Mutations in a minibinder against a RelE/StbE family toxin

The binder covers a surface near the N-terminus of the target, formed by a short strand and neighbouring helices, where aromatic and aliphatic side chains lie between a basic patch and an acidic one. The target is a type II toxin-antitoxin system mRNA interferase toxin of the RelE/StbE family from Desulfuromonadia, or possibly one domain of it, and the binder is a 90-residue minibinder. All structures and outcomes here come from computational prediction, and none is an experimental measurement.

Target sequence: MSFRIIWHKGALNDLKQLDKPVRGRIFEKVETYLSQNPASIGKPLKENLAGMFRYRYGDYRVIYVLDLTDQTMTILEVGHRRAVYRR

Starting binder sequence: MEEVLDVLDLLKFSVSAIIKRELKNNPEKQKELLKELEEEVAEIEKYVEENKNKPKEELKNYIYKRLRKFLEKYPPSWVERFDAFWKELQ

The hydrophobic part of the site includes target W7, L12 and F27. Target K16, K20 and R23 form the basic patch, and target E28 and E31 the acidic one. The binder meets this surface with its helices 1 and 4. Each variant carries a single binder mutation and is compared with the template, meaning the best design so far, which is initially the starting sequence.

(1) With F13→W in helix 1, the modelled interface deteriorates. Binder F13 packs against target R23, G24 and F27, whereas the tryptophan variant cannot be placed on the target with confidence. Glycine has no side chain, so a residue facing G24 lies close to the target's backbone, and the larger indole ring probably needs more room than this allows.

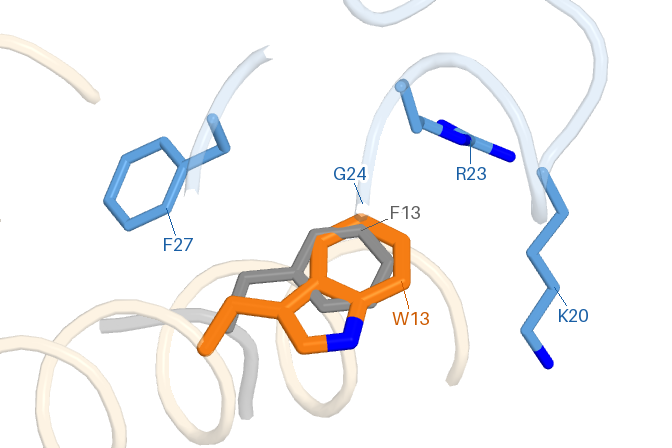
Binder F13→W near target K20, R23, G24 and F27, with the old side chain in gray, the new one in orange and target residues in blue, as in all the close-ups. Only one of the repeated predictions is pictured each time, with dashes for its possible hydrogen bonds; some don't hold up in repeat predictions, and the text doesn't count them.

(2) L89→I, at the end of helix 4, comes out behind in the prediction. The leucine rests against target L12, and with isoleucine no reliable binding mode emerges. The two residues are equally large and similarly hydrophobic, which points to shape as the cause. Isoleucine branches nearer the backbone, which may alter its reach or unsettle the end of the helix.

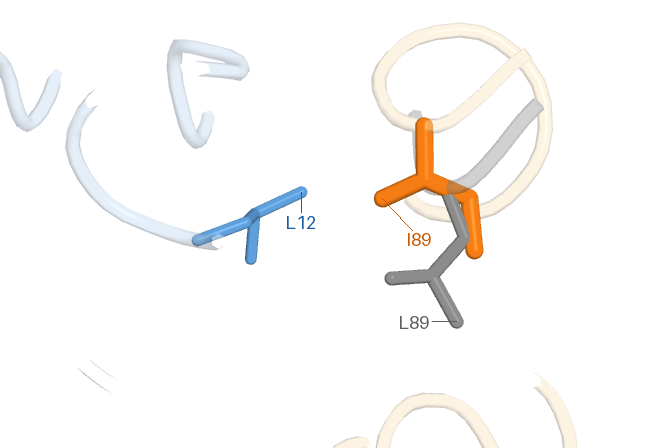
Binder L89→I beside target L12.

(3) The variant carrying A17→R in helix 1 falls behind the template in the prediction. Binder A17 sits against target F27 and E31, and the arginine variant has no dependable placement. Arginine could in principle pair with the nearby glutamates, but an alanine in direct contact implies closely spaced surfaces, and a long side chain may hold them apart.

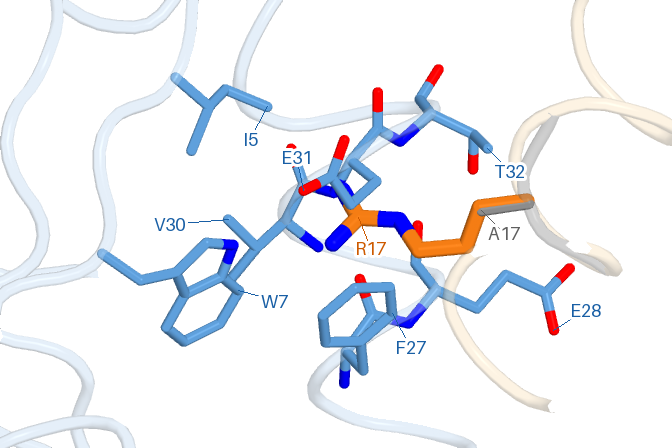
Binder A17→R, superimposed on the template's pose, with target I5, W7, F27, E28, V30, E31 and T32.

(4) E88→W in helix 4 makes the modelled interface deteriorate. Binder E88 lies against target I6 and W7 and forms a hydrogen bond with the backbone of W7. With tryptophan, the arrangement of the complex becomes uncertain. An exposed strand edge offers backbone groups that need polar partners, and a bulky indole is probably a poor substitute for a carboxylate there.

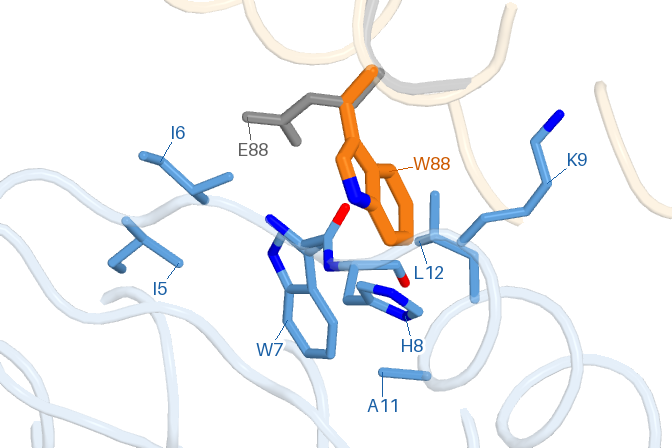
Binder E88→W, superimposed on the template's pose, with target I5, I6, W7, H8, K9, A11 and L12.

(5) A17→L, again in helix 1, comes out behind in the prediction. The alanine's packing against target F27 and E31 gives way to a complex that cannot be modelled reliably. Since a charged and a hydrophobic replacement both lose ground, their shared bulk is the likeliest explanation.

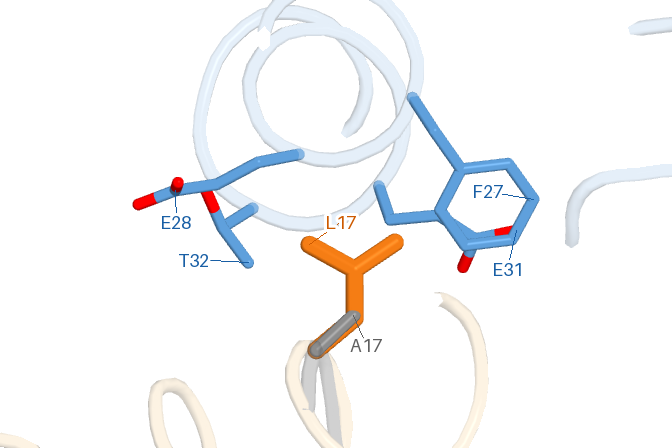
Binder A17→L, superimposed on the template's pose, with target F27, E28, E31 and T32.

(6) R81→K in helix 4 leaves the prediction essentially level, and the template is retained. Binder R81 forms a salt bridge with target E31, while the lysine makes no persistent contact. Binder S14 also loses its packing on target F27, and binder E88 loses both its packing on target I6 and its hydrogen bond to the W7 backbone. The contacts do not explain why these losses cost so little.

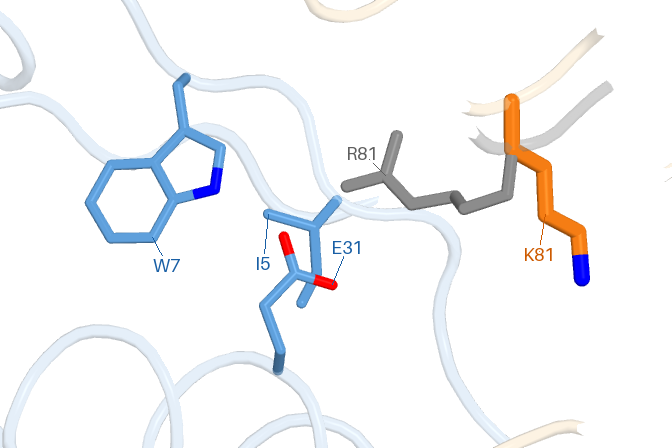
Binder R81→K near target I5, W7 and E31.

(7) With E88→D in helix 4, the modelled interface improves greatly, and this variant becomes the template. Aspartate makes the same contacts as glutamate, packing against target I6 and W7 and hydrogen bonding to the W7 backbone, so the contacts alone do not account for the gain. One possibility is that the shorter, less flexible side chain holds its carboxylate at a better distance from the strand. A preference for a compact polar group would also fit the result with tryptophan.

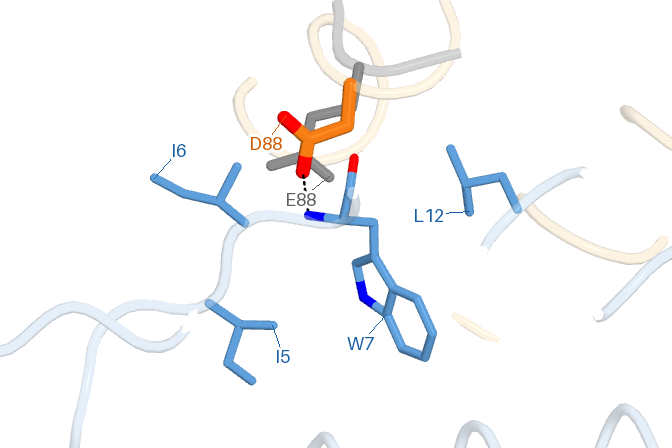
Binder E88→D near target I5, I6, W7 and L12.

(8) D9→L in helix 1 comes out far behind in the prediction. Binder D9 packs against target K20 and forms salt bridges with both K20 and R23, whereas the leucine variant has no well-defined position on the target. Leucine could touch the aliphatic stems of these residues but cannot compensate their charges, which suggests that the carboxylate is what matters.

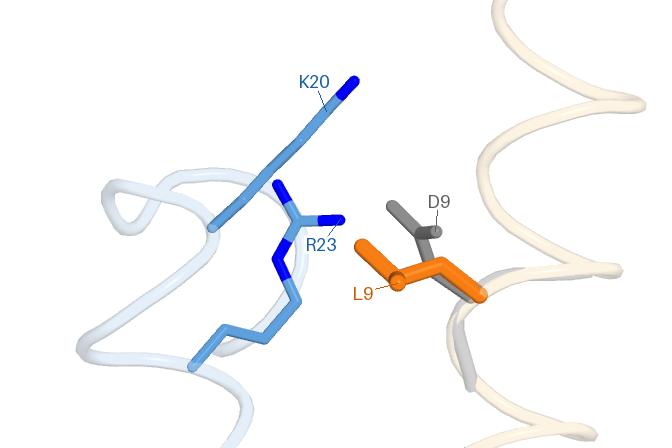
Binder D9→L near target K20 and R23.

(9) E2→K, at the start of helix 1, comes out ahead in the prediction and is carried forward alongside D88. The glutamate has no lasting contact with the target, and the lysine only grazes target K16. A positive charge beside a basic patch would ordinarily be unfavorable, so the contacts offer no explanation. The effect may be indirect, perhaps acting through the binder's own acidic N-terminal segment.

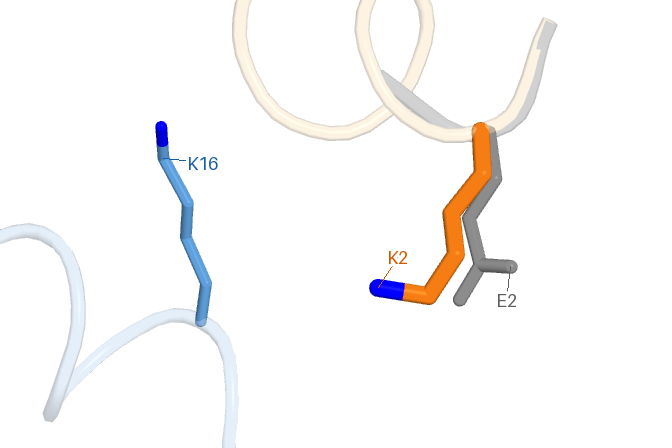
Binder E2→K near target K16.

(10) The modelled interface deteriorates sharply with Q90→L, at the binder's C-terminus just beyond helix 4. Binder Q90 forms a hydrogen bond to target K9 through its backbone, and the leucine variant yields no trustworthy complex. Leucine has the same backbone groups, so the loss is not directly explained. A hydrophobic side chain at this probably exposed position may change how the end of the chain lies.

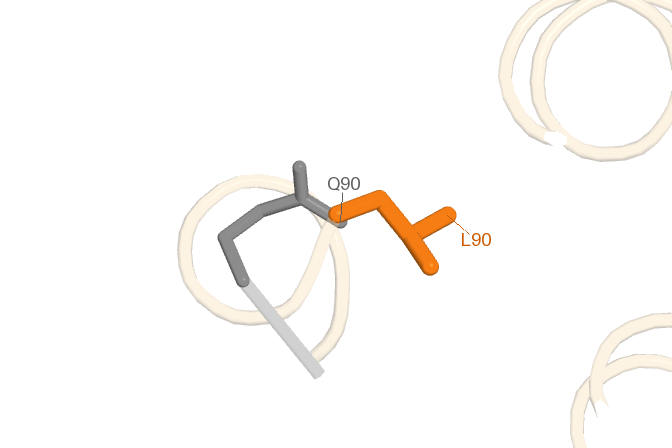
Binder Q90→L, superimposed on the template's pose, with no target residue near enough to be shown.

(11) D6→N in helix 1 falls far behind in the prediction. The salt bridge from binder D6 to target R23 becomes a neutral hydrogen bond, and the asparagine also packs against target K16. Elsewhere, the backbone of binder L89 gains a hydrogen bond to target K9. These additions do not make up the difference. Because asparagine is nearly the same shape as aspartate, the loss of the charged pair with R23 is the probable cause.

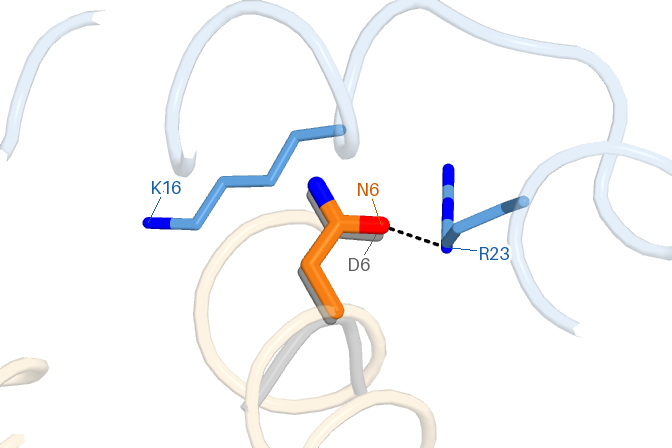
Binder D6→N near target K16 and R23.

(12) R21→K in helix 1 causes a large deterioration of the modelled interface. In the current template, binder R21 engages target E31 through a salt bridge and a hydrogen bond to its backbone. Lysine only brushes target S2, E31 and S35. Positive charge alone appears insufficient, and arginine's longer reach and broad guanidinium group may be needed to meet side chain and backbone together.

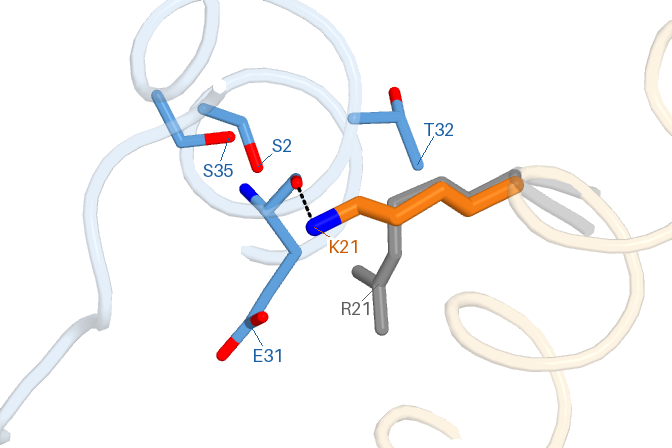
Binder R21→K near target S2, E31, T32 and S35.

(13) L89→F, at the end of helix 4, leaves the variant far behind in the prediction. Leucine's contact with target L12 is replaced by an unresolved binding mode. Taken with the isoleucine variant, this suggests that hydrophobicity is not enough, and that a rigid aromatic ring fits poorly where leucine sits.

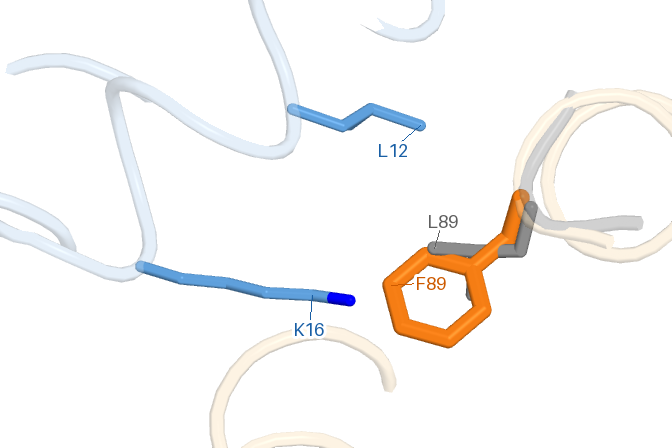
Binder L89→F near target L12 and K16.

(14) With F85→Y in helix 4, the modelled interface deteriorates severely. Binder F85 packs among target W7, L12 and F27, the hydrophobic center of the site, and the tyrosine variant cannot be positioned reliably. The only chemical difference is a hydroxyl group, which probably either crowds these residues or is buried without a hydrogen-bonding partner.

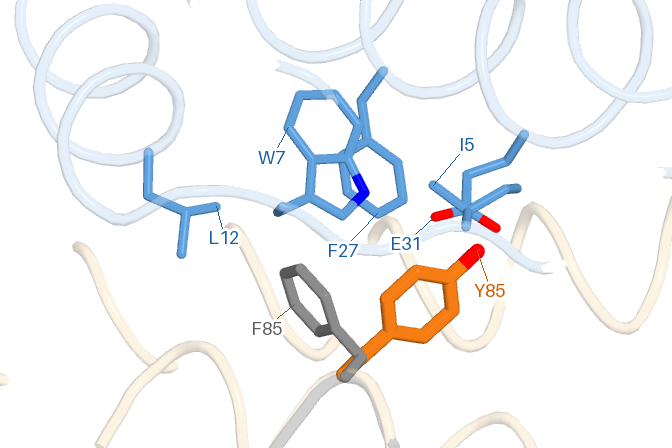
Binder F85→Y, superimposed on the template's pose, with target I5, W7, L12, F27 and E31.

(15) D6→E in helix 1 comes out behind in the prediction, though by less than asparagine does. Glutamate keeps the negative charge and packs against target K16, but the salt bridge to target R23 is absent. Both replacements therefore give up that pairing, which suggests that it depends on aspartate's length as well as its charge.

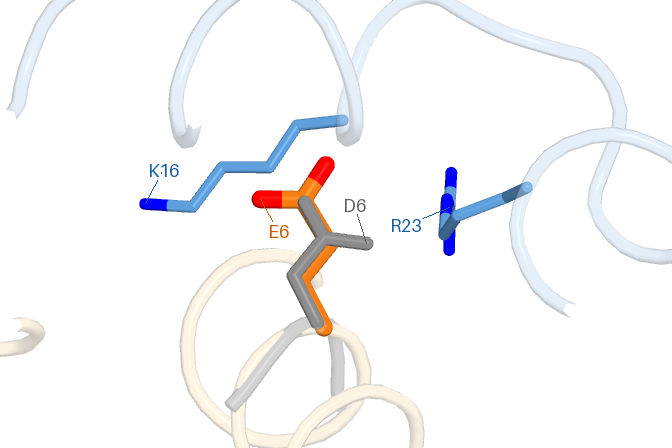
Binder D6→E near target K16 and R23.

(16) L89→Q, at the end of helix 4, makes the modelled interface deteriorate markedly. Glutamine still packs against target L12, so the contact survives with different chemistry, and a polar amide is probably a poor partner for that nonpolar side chain. With the isoleucine and phenylalanine results, this points to a need for both the shape and the hydrophobicity of leucine.

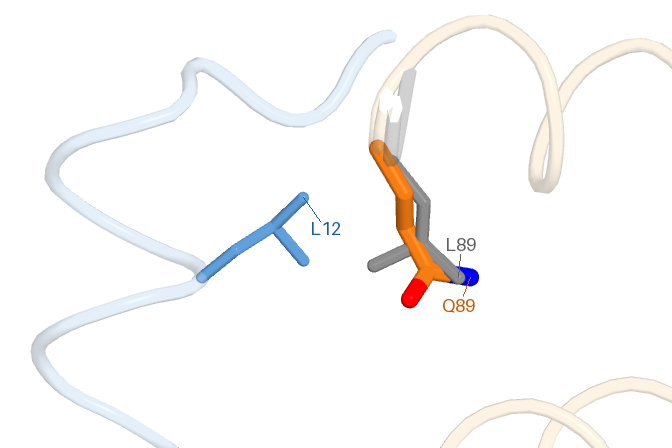
Binder L89→Q beside target L12.

(17) R81→K in helix 4, now on the template containing K2 and D88, comes out behind in the prediction. This time lysine keeps arginine's salt bridge to target E31, so the contacts do not explain the decline. The same mutation is neutral on the starting design, which suggests that its effect depends on the rest of the binder. Lysine offers no advantage in either setting.

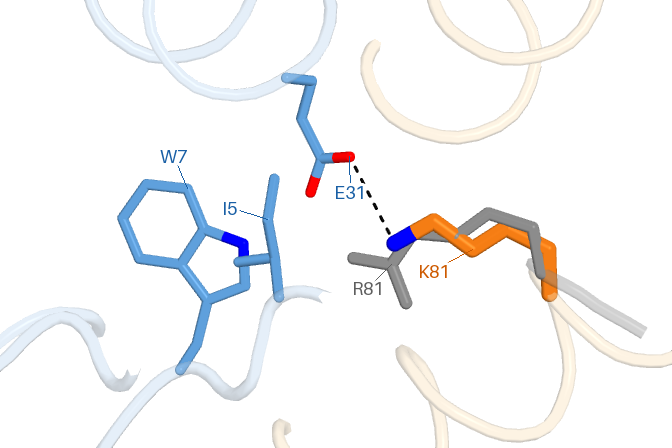
Binder R81→K near target I5, W7 and E31.

(18) With F13→L in helix 1, the modelled interface improves, and the mutation joins K2 and D88 in the template. Leucine preserves the packing against target R23, G24 and F27, and binder L10 gains a contact with target L15. The smaller side chain may let helix 1 settle closer to the target. Limited room at this position would also account for the tryptophan result.

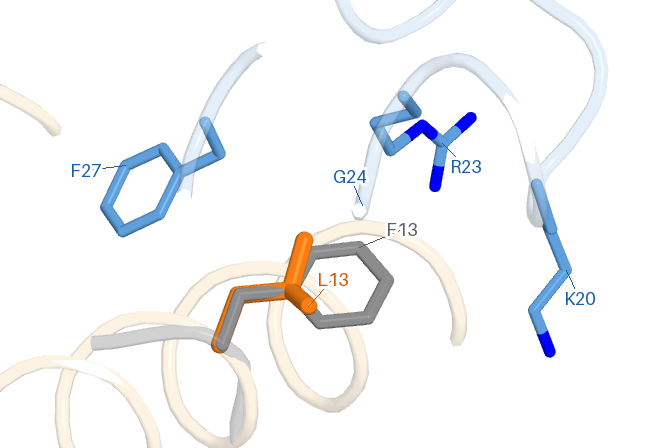
Binder F13→L near target K20, R23, G24 and F27.

(19) K24→Q, in the loop after helix 1, produces no appreciable change in the prediction and is not carried forward. The lysine has no consistent contact with the target, and the glutamine makes only a glancing one with target Q36. The position appears peripheral enough to accept either polar residue.

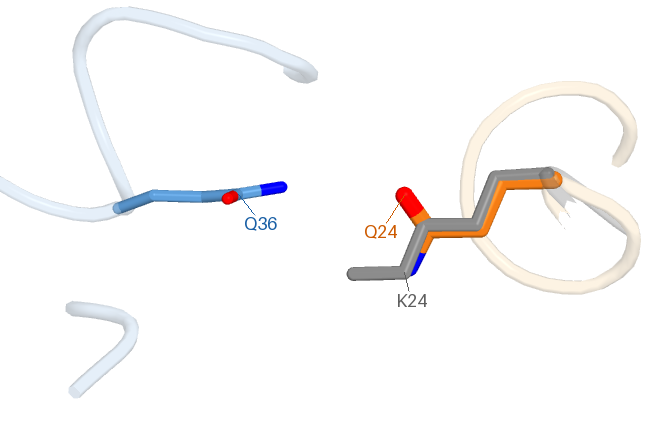
Binder K24→Q near target Q36.

The best design overall is variant 18, which combines E2→K, F13→L and E88→D. It comes out far ahead of the starting design in the prediction, and its interface is modelled with confidence.

Final binder sequence: MKEVLDVLDLLKLSVSAIIKRELKNNPEKQKELLKELEEEVAEIEKYVEENKNKPKEELKNYIYKRLRKFLEKYPPSWVERFDAFWKDLQ

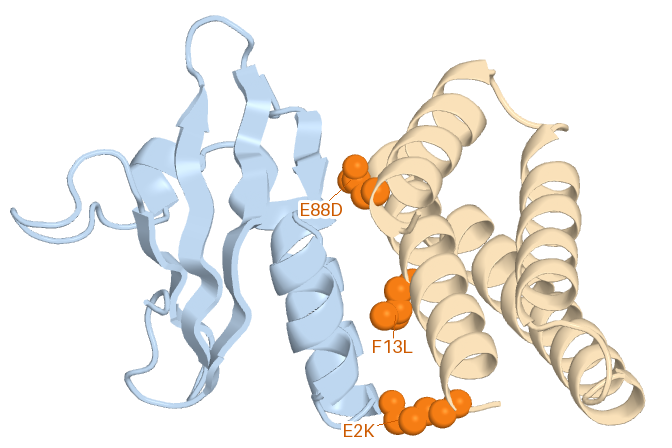
The whole final complex, with the target in pale blue, the binder in pale orange and the side chains that differ from the start as orange spheres.

For this target, the predictions favor a closely fitted hydrophobic center. Binder F85 lies among target W7, L12 and F27, binder L89 meets target L12, and binder L13 lies over target R23, G24 and F27. Phenylalanine is preferred to tyrosine at 85, leucine to the aromatic residues tried at 13, and leucine to every alternative tried at 89. Binder position 17 is best kept small, as alanine. Binder L10 and S14 add packing against target L15, K16 and R23 and against target F27, respectively, although neither is varied here.

Around that center, the predictions favor complementary polar groups of the right length. These are aspartates at binder positions 6 and 9 facing the basic patch around target R23, arginines at 21 and 81 facing target E31, and aspartate at 88 against the backbone of target W7. Binder K20, also unvaried, pairs with target E28. Glutamine is preferred to leucine at 90, where the binder's backbone meets target K9. Lysine is preferred to glutamate at 2 for reasons that remain unclear, since it ends up near the like charge of target R23. The changes the predictions argue against are added bulk at binder positions 13, 17 and 88, polar groups at 85 and 89, removal of the acids at 6 and 9, and lysine in place of the interface arginines, particularly R21.